The target is a phage tail assembly protein from Acetobacteraceae, possibly only one domain of it, and the binder is a nanobody. Proteins of this kind help build the tails of bacteriophages. Every structure and every shift in binding described here comes from computation; nobody has measured any of it.

Target sequence: MSNVNDDPGIPEEVIEAMRPLRLRFQPIPYNGQSYDSMVLREPTGDELLKAGELKNPFEQTFALIAAVTGLPAIVVRKLPQRVIERVGEYFAPFTPPSPENAGAA

Starting nanobody, the first template: EVQLVESGGGLVQPGGSLRLSCAASGGTLRSRYIGWFRQAPGKEREFVAAINRDTGSTAYADSVKGRFTISADNSKNTAYLQMNSLKPEDTAVYYCAKPLLVWDYDWGQGTLVTVSS

Co-folded model of the target and the binder:
């Protein structure tokens, strides 16, 4: 009803009902394990706040992935660019463009 | 790298219509979501309309509901904004955009729409 966030972004209603999203990728070995998939979920308010404190959209994206998936940070930083872009789309309803990032282009 | 290119802006009288296009340059538009935003002189950029290209789901700002229609032609990797019943307050630079990273969108260069007698 009332909107306390004034940041413009693509609204939630164009994004299908927020459901967990499984993404698969080429295996990434780390610390005796091999990672080849992850499941994204809706982030909590605290997870959004903590990730948003980072100054770089890549670092912000990596932090959100690590928080919602539990993947080791080293594994997250090795994810393919295609996977990272899909993550950005999934989180878009909660992460409208910020003034710091909107003028980068 | 894919770049978004808007076209179709121009000068139009109140009550008139324009159709804006948003097309990818340098590759295929893979994003499921495309949004239109606008920025009038001295104002902050605001949301106008968005579409989910996979499902066809759409959303509109209250100020444009019933007058603007967003659509997509996936075979052409293009999104459109049909603007009808234009008003002077619709005067703005219109941008298309897609999500890139969290809190970060990929923006086109914009196309100017002027609604004036």
């Amino acid at each position: 009803m009332s909107n306390v966030n004034d940041d413009p972004g693509i609204p939630e209603e164009v994004i299908e009902a927020m459901r967990p999203l499984r993404l698969r990728f080429q295996p990434i070995p780390y610390n005796g394990q091999s990672y080849d998939s992850m499941v994204l979920r809706e982030p909590t308010g605290d997870e959004l706040l903590k990730a948003g404190e980072l100054k770089n959209p890549f670092e912000q994206t990596f932090a959100l992935i690590a928080a919602v998936t539990g993947l080791p940070a080293i594994v997250v930083r090795k994810l393919p660019q295609r996977v990272i872009e899909r993550v950005g789309e999934y989180f878009a309803p909660f992460t409208p463009p910020s003034p710091e990032n909107a003028g980068a282009a | 790298e894919v770049q978004l290119v808007e076209s179709g802006g121009g000068l139009v009288q109140p009550g008139g219509s324009l159709r804006l296009s948003c097309a990818a340059s340098g590759g295929t538009l893979r994003s499921r979501y495309i949004g239109w935003f606008r920025q009038a002189p001295g104002k902050e950029r605001e949301f106008v309309a968005a579409i989910n290209r996979d499902t066809g789901s759409t959303a509109y700002a209250d100020s444009v509901k019933g007058r603007f229609t967003i659509s997509a032609d996936n075979s052409k990797n293009t999104a459109y904004l049909q603007m009808n019943s234009l008003k002077p307050e619709d005067t703005a630079v219109y941008y298309c955009a897609k999500p890139l990273l969290v809190w970060d969108y990929d923006w086109g260069q914009g196309t100017l729409v002027t609604v004036s007698s």

Numbering simply counts along each chain. In the starting model, the site on the target combines a helical stretch from Leu48 to Leu64, a second helix carrying Arg86, Glu89 and Phe91, a proline-rich run from Thr95 to Asn101, and part of the N-terminal segment, Pro8 to Val14. It is mostly nonpolar, with a few charges at the edge. The binder's CDR3 does most of the work: Trp103 reaches Leu48, Ala51, Gly52, Gln60, Leu64, Thr95 and Pro96, while Val102 sits against Gln60, Thr61, Leu64, Phe91 and Thr95. CDR1 lies by Arg86 and Glu89, and CDR2 by the N-terminal segment.

## Step 1: Arg32 to Leu, Tyr105 to Ala

Arg32, in CDR1, forms a salt bridge with the target's Glu89 but also sits close to Arg86, a like charge. Tyr105, in CDR3, rests on Gly9, Ile10 and Pro97 and hydrogen-bonds to the backbone of Ile10. The double variant is predicted to associate far less readily than the template, which stays as it was. The model gives no reliable placement, so there are no new contacts to read. Losing a charge and an aromatic ring together is a plausible cause, but the two can't be separated here.

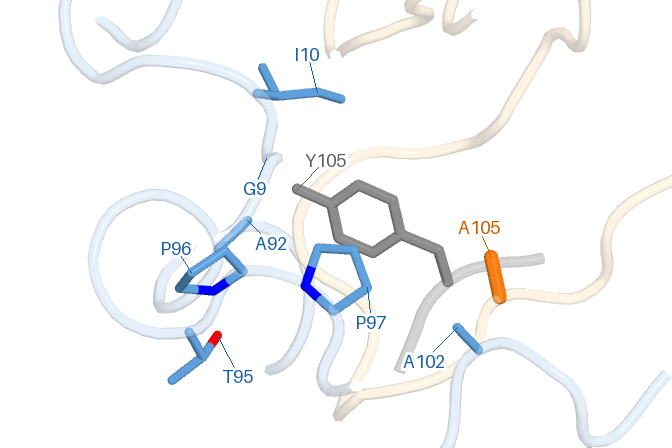
Tyr105 (gray) to Ala (orange), laid onto the earlier pose, with target residues including Ile10, Pro96 and Pro97 in blue. Here and below, any dashes link polar atoms that lie close in one sampled model; some don't hold up in repeat predictions, and the text doesn't count them.

## Step 2: Ser31 to Gln

Ser31, in CDR1, hydrogen-bonds to the target's Glu89. Gln keeps the polarity but is longer. My note on this one: probably a much worse binder, so the template is kept. The complex can't be modelled with confidence, and the likeliest reading is that the extra length is hard to fit.

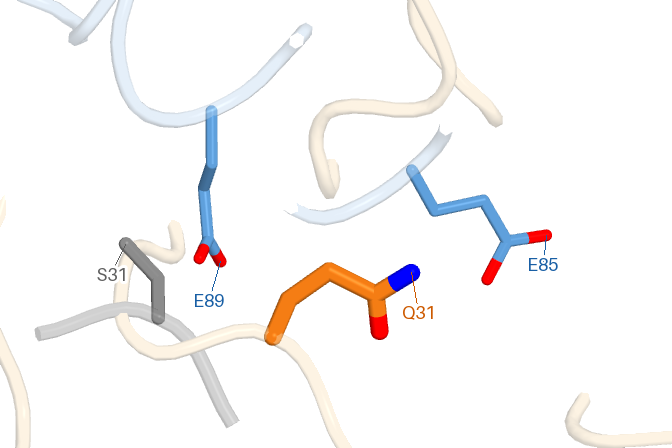
Ser31 to Gln, with Glu85 and Glu89 of the target.

## Step 3: Ser31 to Tyr

The same serine, with the same bond to Glu89, now becomes a large aromatic residue. In silico, affinity drops a long way below the template's, and the mutation is not carried forward. Again no dependable pose comes out. Gln and Tyr share little except being bigger than Ser, which hints that size is the problem.

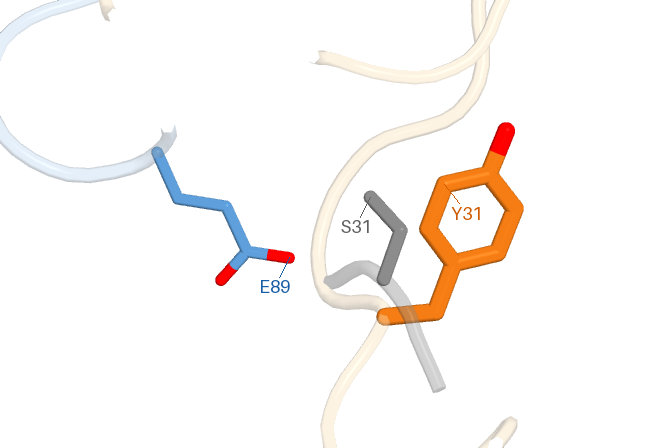
Ser31 to Tyr, laid onto the earlier pose, with Glu89 of the target.

## Step 4: Ser57 to Gln, Leu101 to Met

Ser57, in CDR2, only grazes the target's Glu13 and Val14. Leu101, in CDR3, sits against Pro57 and Phe58. Of the two, template and variant, neither is predicted to be the better binder, and the template stays. Met101 keeps both contacts and adds Thr61, while Gln57 has no lasting contact. The pose also shifts, moving the binder's Phe37 from Pro8 and Gly9 toward Pro97. Met is nonpolar and about as bulky as Leu, which may be why the swap is tolerated.

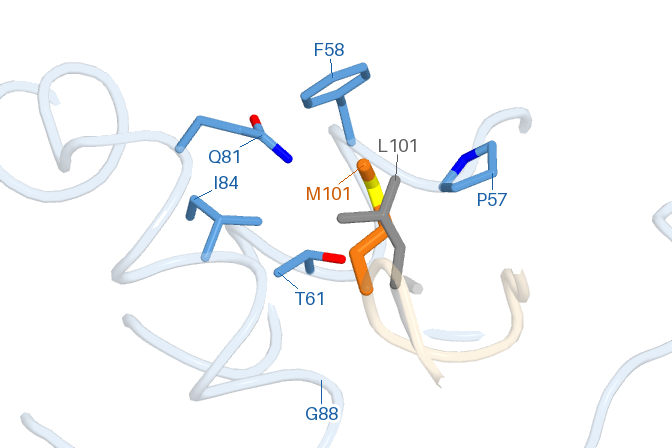
Leu101 to Met, with target residues including Pro57, Phe58 and Thr61.

## Step 5: Thr58 to Glu, Leu101 to Ile

Thr58, in CDR2, brushes Val14 of the target; Leu101 is again the residue on Pro57 and Phe58. This pair is expected to associate much less readily than the template, which remains in place. With no trustworthy pose, the contacts can't say which mutation does the harm. A new charge beside a nonpolar valine is one candidate, and the branched Ile side chain is another.

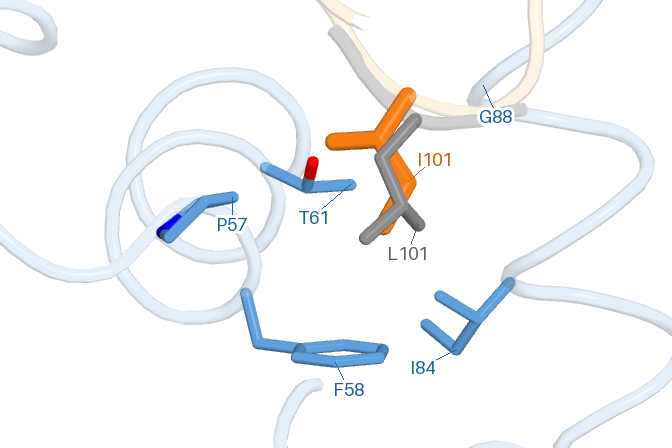
Leu101 to Ile, with target residues including Pro57, Phe58 and Thr61.

## Step 6: Arg32 to Glu

This reverses the charge at Arg32, which bridges to Glu89 and lies along Arg86. The annotation would read: probably a worse binder, by a clear margin though not a collapse. The template is unchanged. Glu32 now pairs with Arg86 but sits near Glu89, a like charge. The backbone hydrogen bond to Glu89 survives. So one favorable pairing is traded for another, with a repulsion either way, and the contacts don't fully explain the loss.

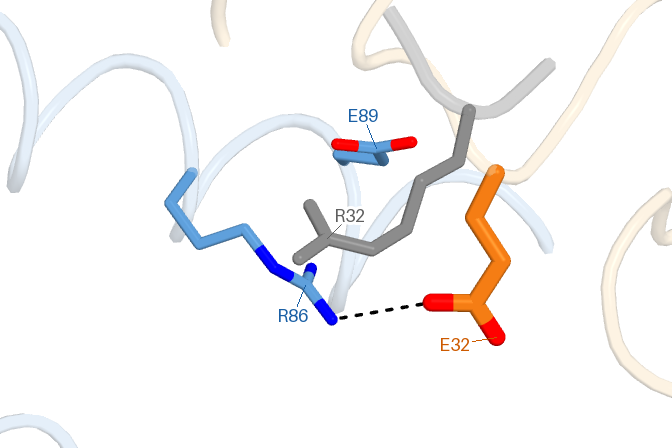
Arg32 to Glu, with Arg86 and Glu89 of the target.

## Step 7: Ala59 to Val

Ala59, in CDR2, nestles against Pro11 and Glu13 in the target's N-terminal segment. Val is nonpolar too, just bulkier. The computed affinity falls far below the template's, so Ala59 stays. The predicted complex is too uncertain to show where Val goes; a shortage of room is the simplest guess.

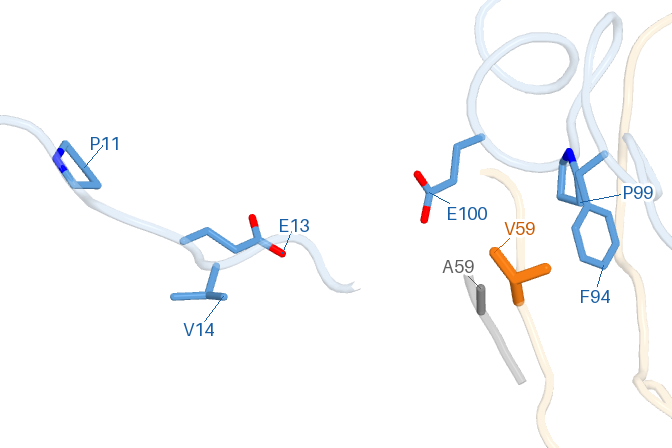
Ala59 to Val, with target residues including Pro11, Glu13 and Val14.

## Step 8: Arg30 to Ser, Ser57 to Asp

Arg30, in CDR1, lightly touches Glu89, and Ser57 lightly touches Glu13 and Val14. Between template and variant, the model picks no better binder, and the template is kept. Ser30 still grazes Glu89, and Asp57 makes no lasting contact. The pose shifts, with Tyr33 moving onto the target's Ala92 and Pro93. Both positions contribute little to begin with, which fits a neutral result.

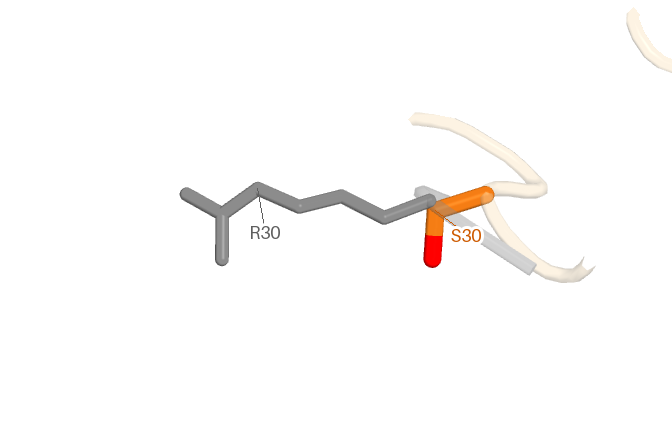
Arg30 to Ser, with no target residue close enough to be drawn.

## Step 9: Leu100 to Gln, Trp103 to Met

Both are in CDR3. Leu100 skims Glu85 and Gly88. Trp103 is the large central contact described above, and also forms backbone hydrogen bonds with Thr95, Ser98 and Asn101. The variant is predicted to associate far less readily than the template, which stands. No convincing pose is found. Met is nonpolar but lacks the broad aromatic surface of Trp, a likely part of the loss, though Leu100 changes too.

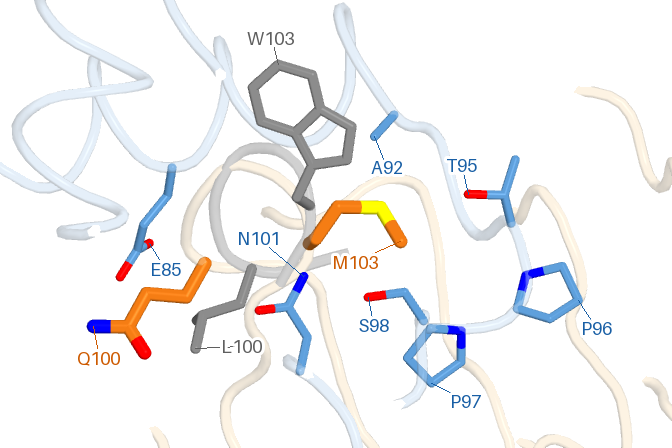
Trp103 to Met and Leu100 to Gln, with target residues including Thr95, Pro96 and Asn101.

## Step 10: Ile34 to Asn, Asp104 to His

Ile34, in CDR1, just reaches Ile10 of the target. Asp104, in CDR3, lies against Pro57 and Asn101. The verdict: probably a better binder, and both mutations enter the template. His104 keeps its two neighbors and adds hydrogen bonds to Gln60 and Asn101, while Asn34 has no lasting contact. The pose shifts: Tyr33 gains Ala92 and Pro93, but Ser31 loses its hydrogen bond and Arg32 its salt bridge, both to Glu89. The new polar contacts of His are a reasonable explanation, though the pair was never split.

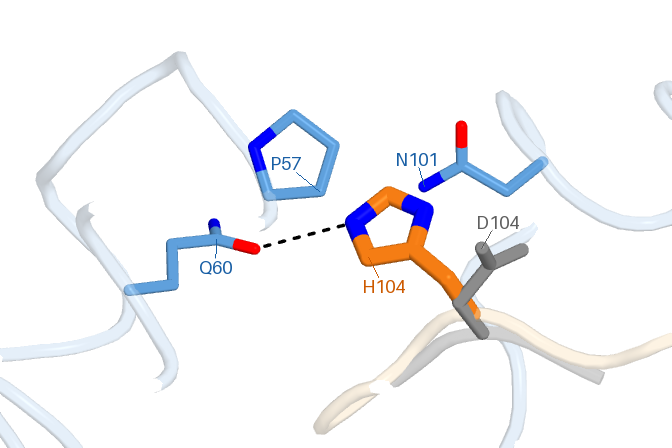
Asp104 to His, with Pro57, Gln60 and Asn101 of the target.

## Step 11: Leu101 to Pro

In the new template, Leu101 packs against Pro57, Phe58 and Thr61. Pro is also nonpolar, but it is rigid. In silico, affinity declines sharply from the template's, and Leu101 stays. There is no clear pose to inspect; Pro probably restricts the backbone of a loop that has to hold its shape.

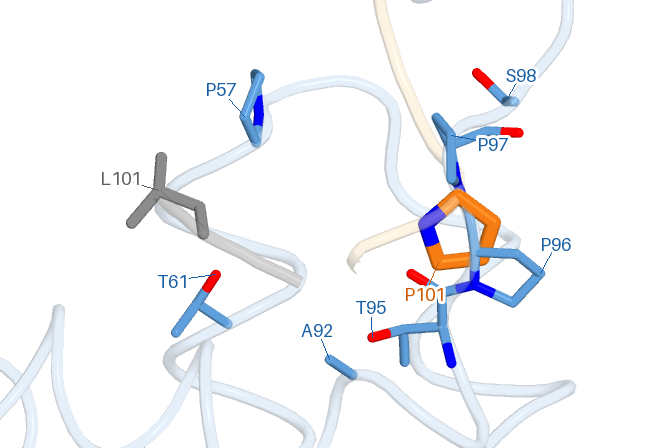
Leu101 to Pro, laid onto the earlier pose, with target residues including Pro57, Thr61 and Pro96.

## Step 12: Leu100 to Asp

Leu100 now makes only slight contact with Ile84 and Glu85 of the target. Of the two, the template is predicted to be the better binder by a wide margin, so Leu100 is retained. The variant's pose can't be trusted. Placing a negative charge near Glu85 is a likely handicap.

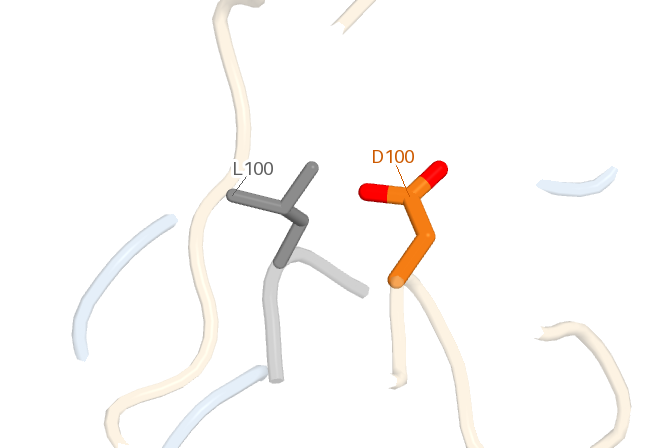
Leu100 to Asp, with no target residue close enough to be drawn.

## Step 13: Tyr105 to Ala

This is one half of the first step, now alone and on the newer template. Here Tyr105 covers Pro96 and Pro97 and hydrogen-bonds to the backbone of Ala92 and Thr95. The Ala variant is modelled as associating far less readily, and the template holds. Its placement is unclear, but Ala offers neither the ring nor the hydroxyl.

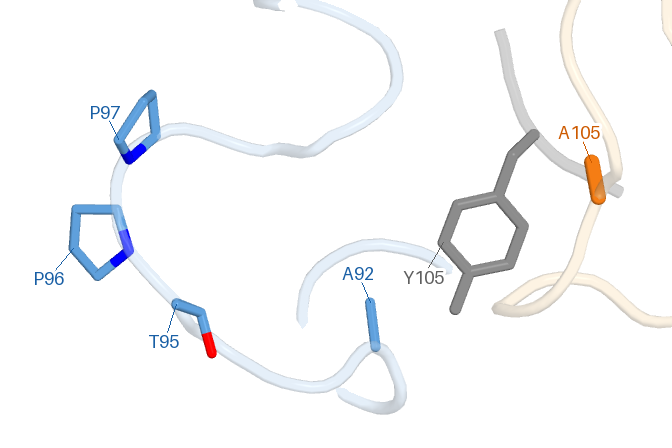
Tyr105 to Ala, with Ala92, Thr95, Pro96 and Pro97 of the target.

## Step 14: Arg32 to Tyr, Leu100 to Ser

Arg32 no longer has its salt bridge; it lies along the like-charged Arg86 and keeps a backbone hydrogen bond to Glu89. Leu100 still only skims Ile84 and Glu85. Annotated: probably a much worse binder, with neither mutation kept. Tyr32 holds on to Arg86 and the backbone bond, and Ser100 grazes Glu85 and Gly88. Elsewhere Pro99 leaves Gly88, Tyr105 leaves Pro96 and Trp107 leaves Pro97. That loosening of CDR3 fits the loss, but this pair alone can't assign it.

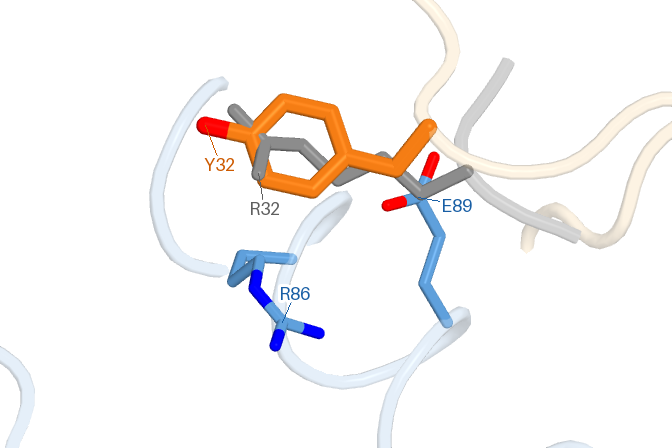
Arg32 to Tyr, with Arg86 and Glu89 of the target.

## Step 15: Arg32 to Tyr

The same Arg32 mutation is now made with Leu100 intact. The predicted affinity improves on the template's, and Tyr32 is carried forward. It packs on both Arg86 and Glu89 and keeps the backbone hydrogen bond, while Asp54 in CDR2 gains Met18 and Tyr90. Removing a positive charge from beside Arg86 is the likely benefit. The comparison also places the previous step's damage on Ser100, at least in that combination.

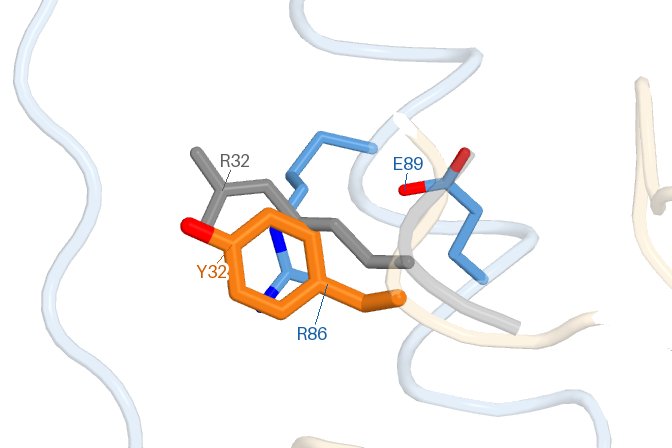
Arg32 to Tyr, with Arg86 and Glu89 of the target.

## Step 16: Tyr32 to Glu, Tyr105 to Glu

Tyr32 has the contacts just described. Tyr105 covers Pro96 and Pro97 and bonds to the backbone of Thr95. Of the two designs, the template is expected to bind much better, and it stays. No firm pose emerges. Two aromatic rings give way to two negative charges, a poor match for prolines and for nearby Glu89, though the shares can't be divided.

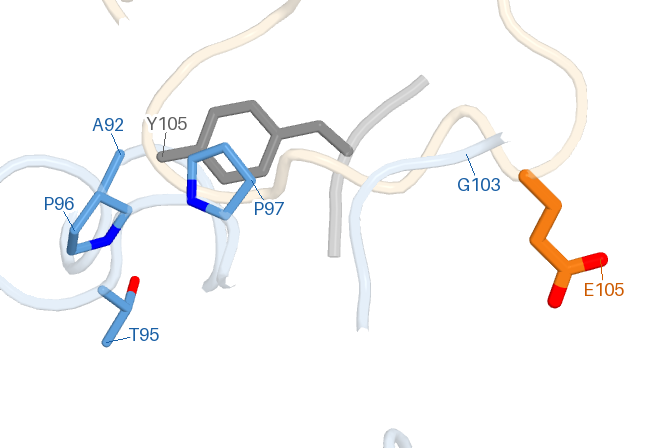
Tyr105 to Glu, laid onto the earlier pose, with target residues including Thr95, Pro96 and Pro97.

## Step 17: Tyr105 to Phe

Phe keeps the ring of Tyr105 and drops only the hydroxyl. The variant is predicted to associate less readily than the template, a plain loss but a smaller one than with Ala. Tyr105 stays. Phe105 still packs on Pro97 but loses Pro96 and the hydrogen bond to Thr95, and CDR2 loses contacts with Met18 and Tyr90. The missing hydroxyl probably accounts for at least part of this.

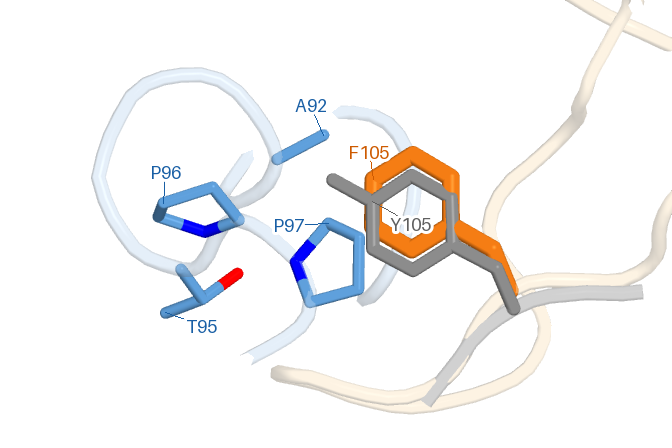
Tyr105 to Phe, with Ala92, Thr95, Pro96 and Pro97 of the target.

## Step 18: Thr55 to Glu, Gly56 to Asp

Both are in CDR2. Thr55 rests on Met18 of the target, and Gly56 has no lasting contact. Probably a better binder, says the model, and both mutations join the template. Glu55 stays on Met18, hydrogen-bonds to the backbone of Arg19 and forms a salt bridge with its side chain; Asp56 forms another. Tyr105 loses its bond to Thr95 along the way. Opposite charges meeting at Arg19 are the likely gain, shared between the two mutations.

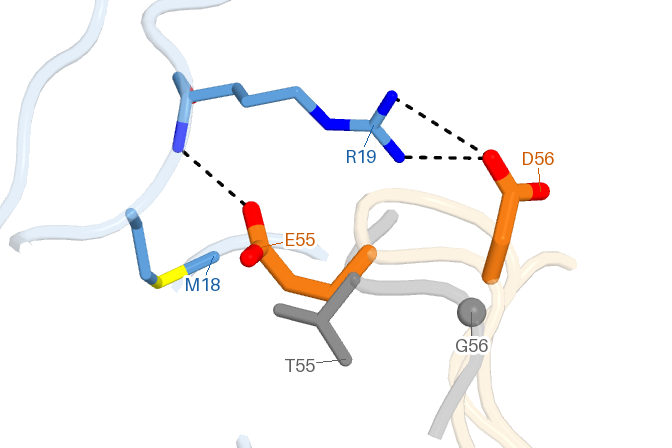
Thr55 to Glu and Gly56 to Asp, with Met18 and Arg19 of the target.

## Step 19: Tyr33 to Glu, Leu101 to Phe

Tyr33, in CDR1, packs on Glu89, Ala92 and Pro93; Leu101 is still on Pro57, Phe58 and Thr61. Computed affinity falls far below the template's, and neither mutation is kept. The pose is unresolved. Glu33 would bring a negative charge up to Glu89, and Phe101 is bulkier than Leu, so either could be responsible.

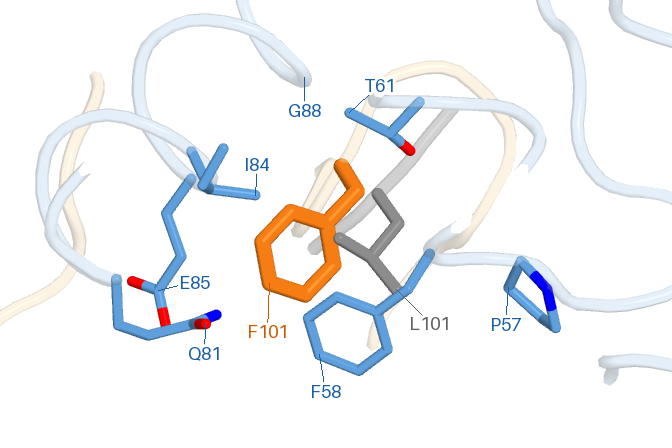
Leu101 to Phe, laid onto the earlier pose, with target residues including Pro57, Phe58 and Thr61.

## Where it ends up

The best design is the template from step 18, carrying Tyr32, Asn34, Glu55, Asp56 and His104. It is predicted to bind far better than the starting nanobody.

Final nanobody: EVQLVESGGGLVQPGGSLRLSCAASGGTLRSYYNGWFRQAPGKEREFVAAINRDEDSTAYADSVKGRFTISADNSKNTAYLQMNSLKPEDTAVYYCAKPLLVWHYDWGQGTLVTVSS

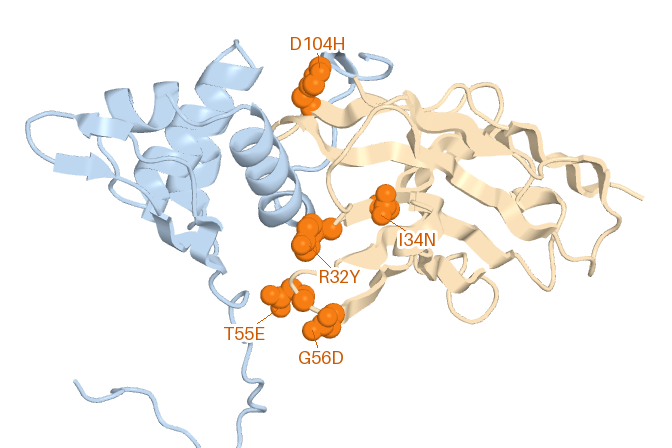
The whole final complex, with the target in pale blue, the binder in pale orange and the changed side chains as orange spheres.

## What this target wants from a binder

The predictions favor a nonpolar, aromatic CDR3 over the target's helices and prolines. Trp103 and Val102 carry the most contact, although Trp103 was only tested alongside Leu100. Position 105 favors Tyr: Ala is much worse and Phe is worse, even though the final model no longer shows the hydroxyl's bond to Thr95. Position 101 favors a flexible nonpolar side chain. Leu works, Met looks tolerable and Pro does not, while Ile and Phe failed only in company. Leu100 is worth keeping despite its slight contact, since Asp hurts it alone and Ser appears to as well.

Around Arg86 and Glu89, the predictions favor Tyr at position 32 over Arg, and Arg over Glu. Ser31 and Ala59 seem to need to stay small. Near Arg19, acidic residues at 55 and 56 look useful as a pair, and His104 looks helpful beside Gln60 and Asn101, though it arrived together with Asn34. What the models advise against is added bulk at 31 or 59, and negative charge close to Glu85 or Glu89 or against the prolines.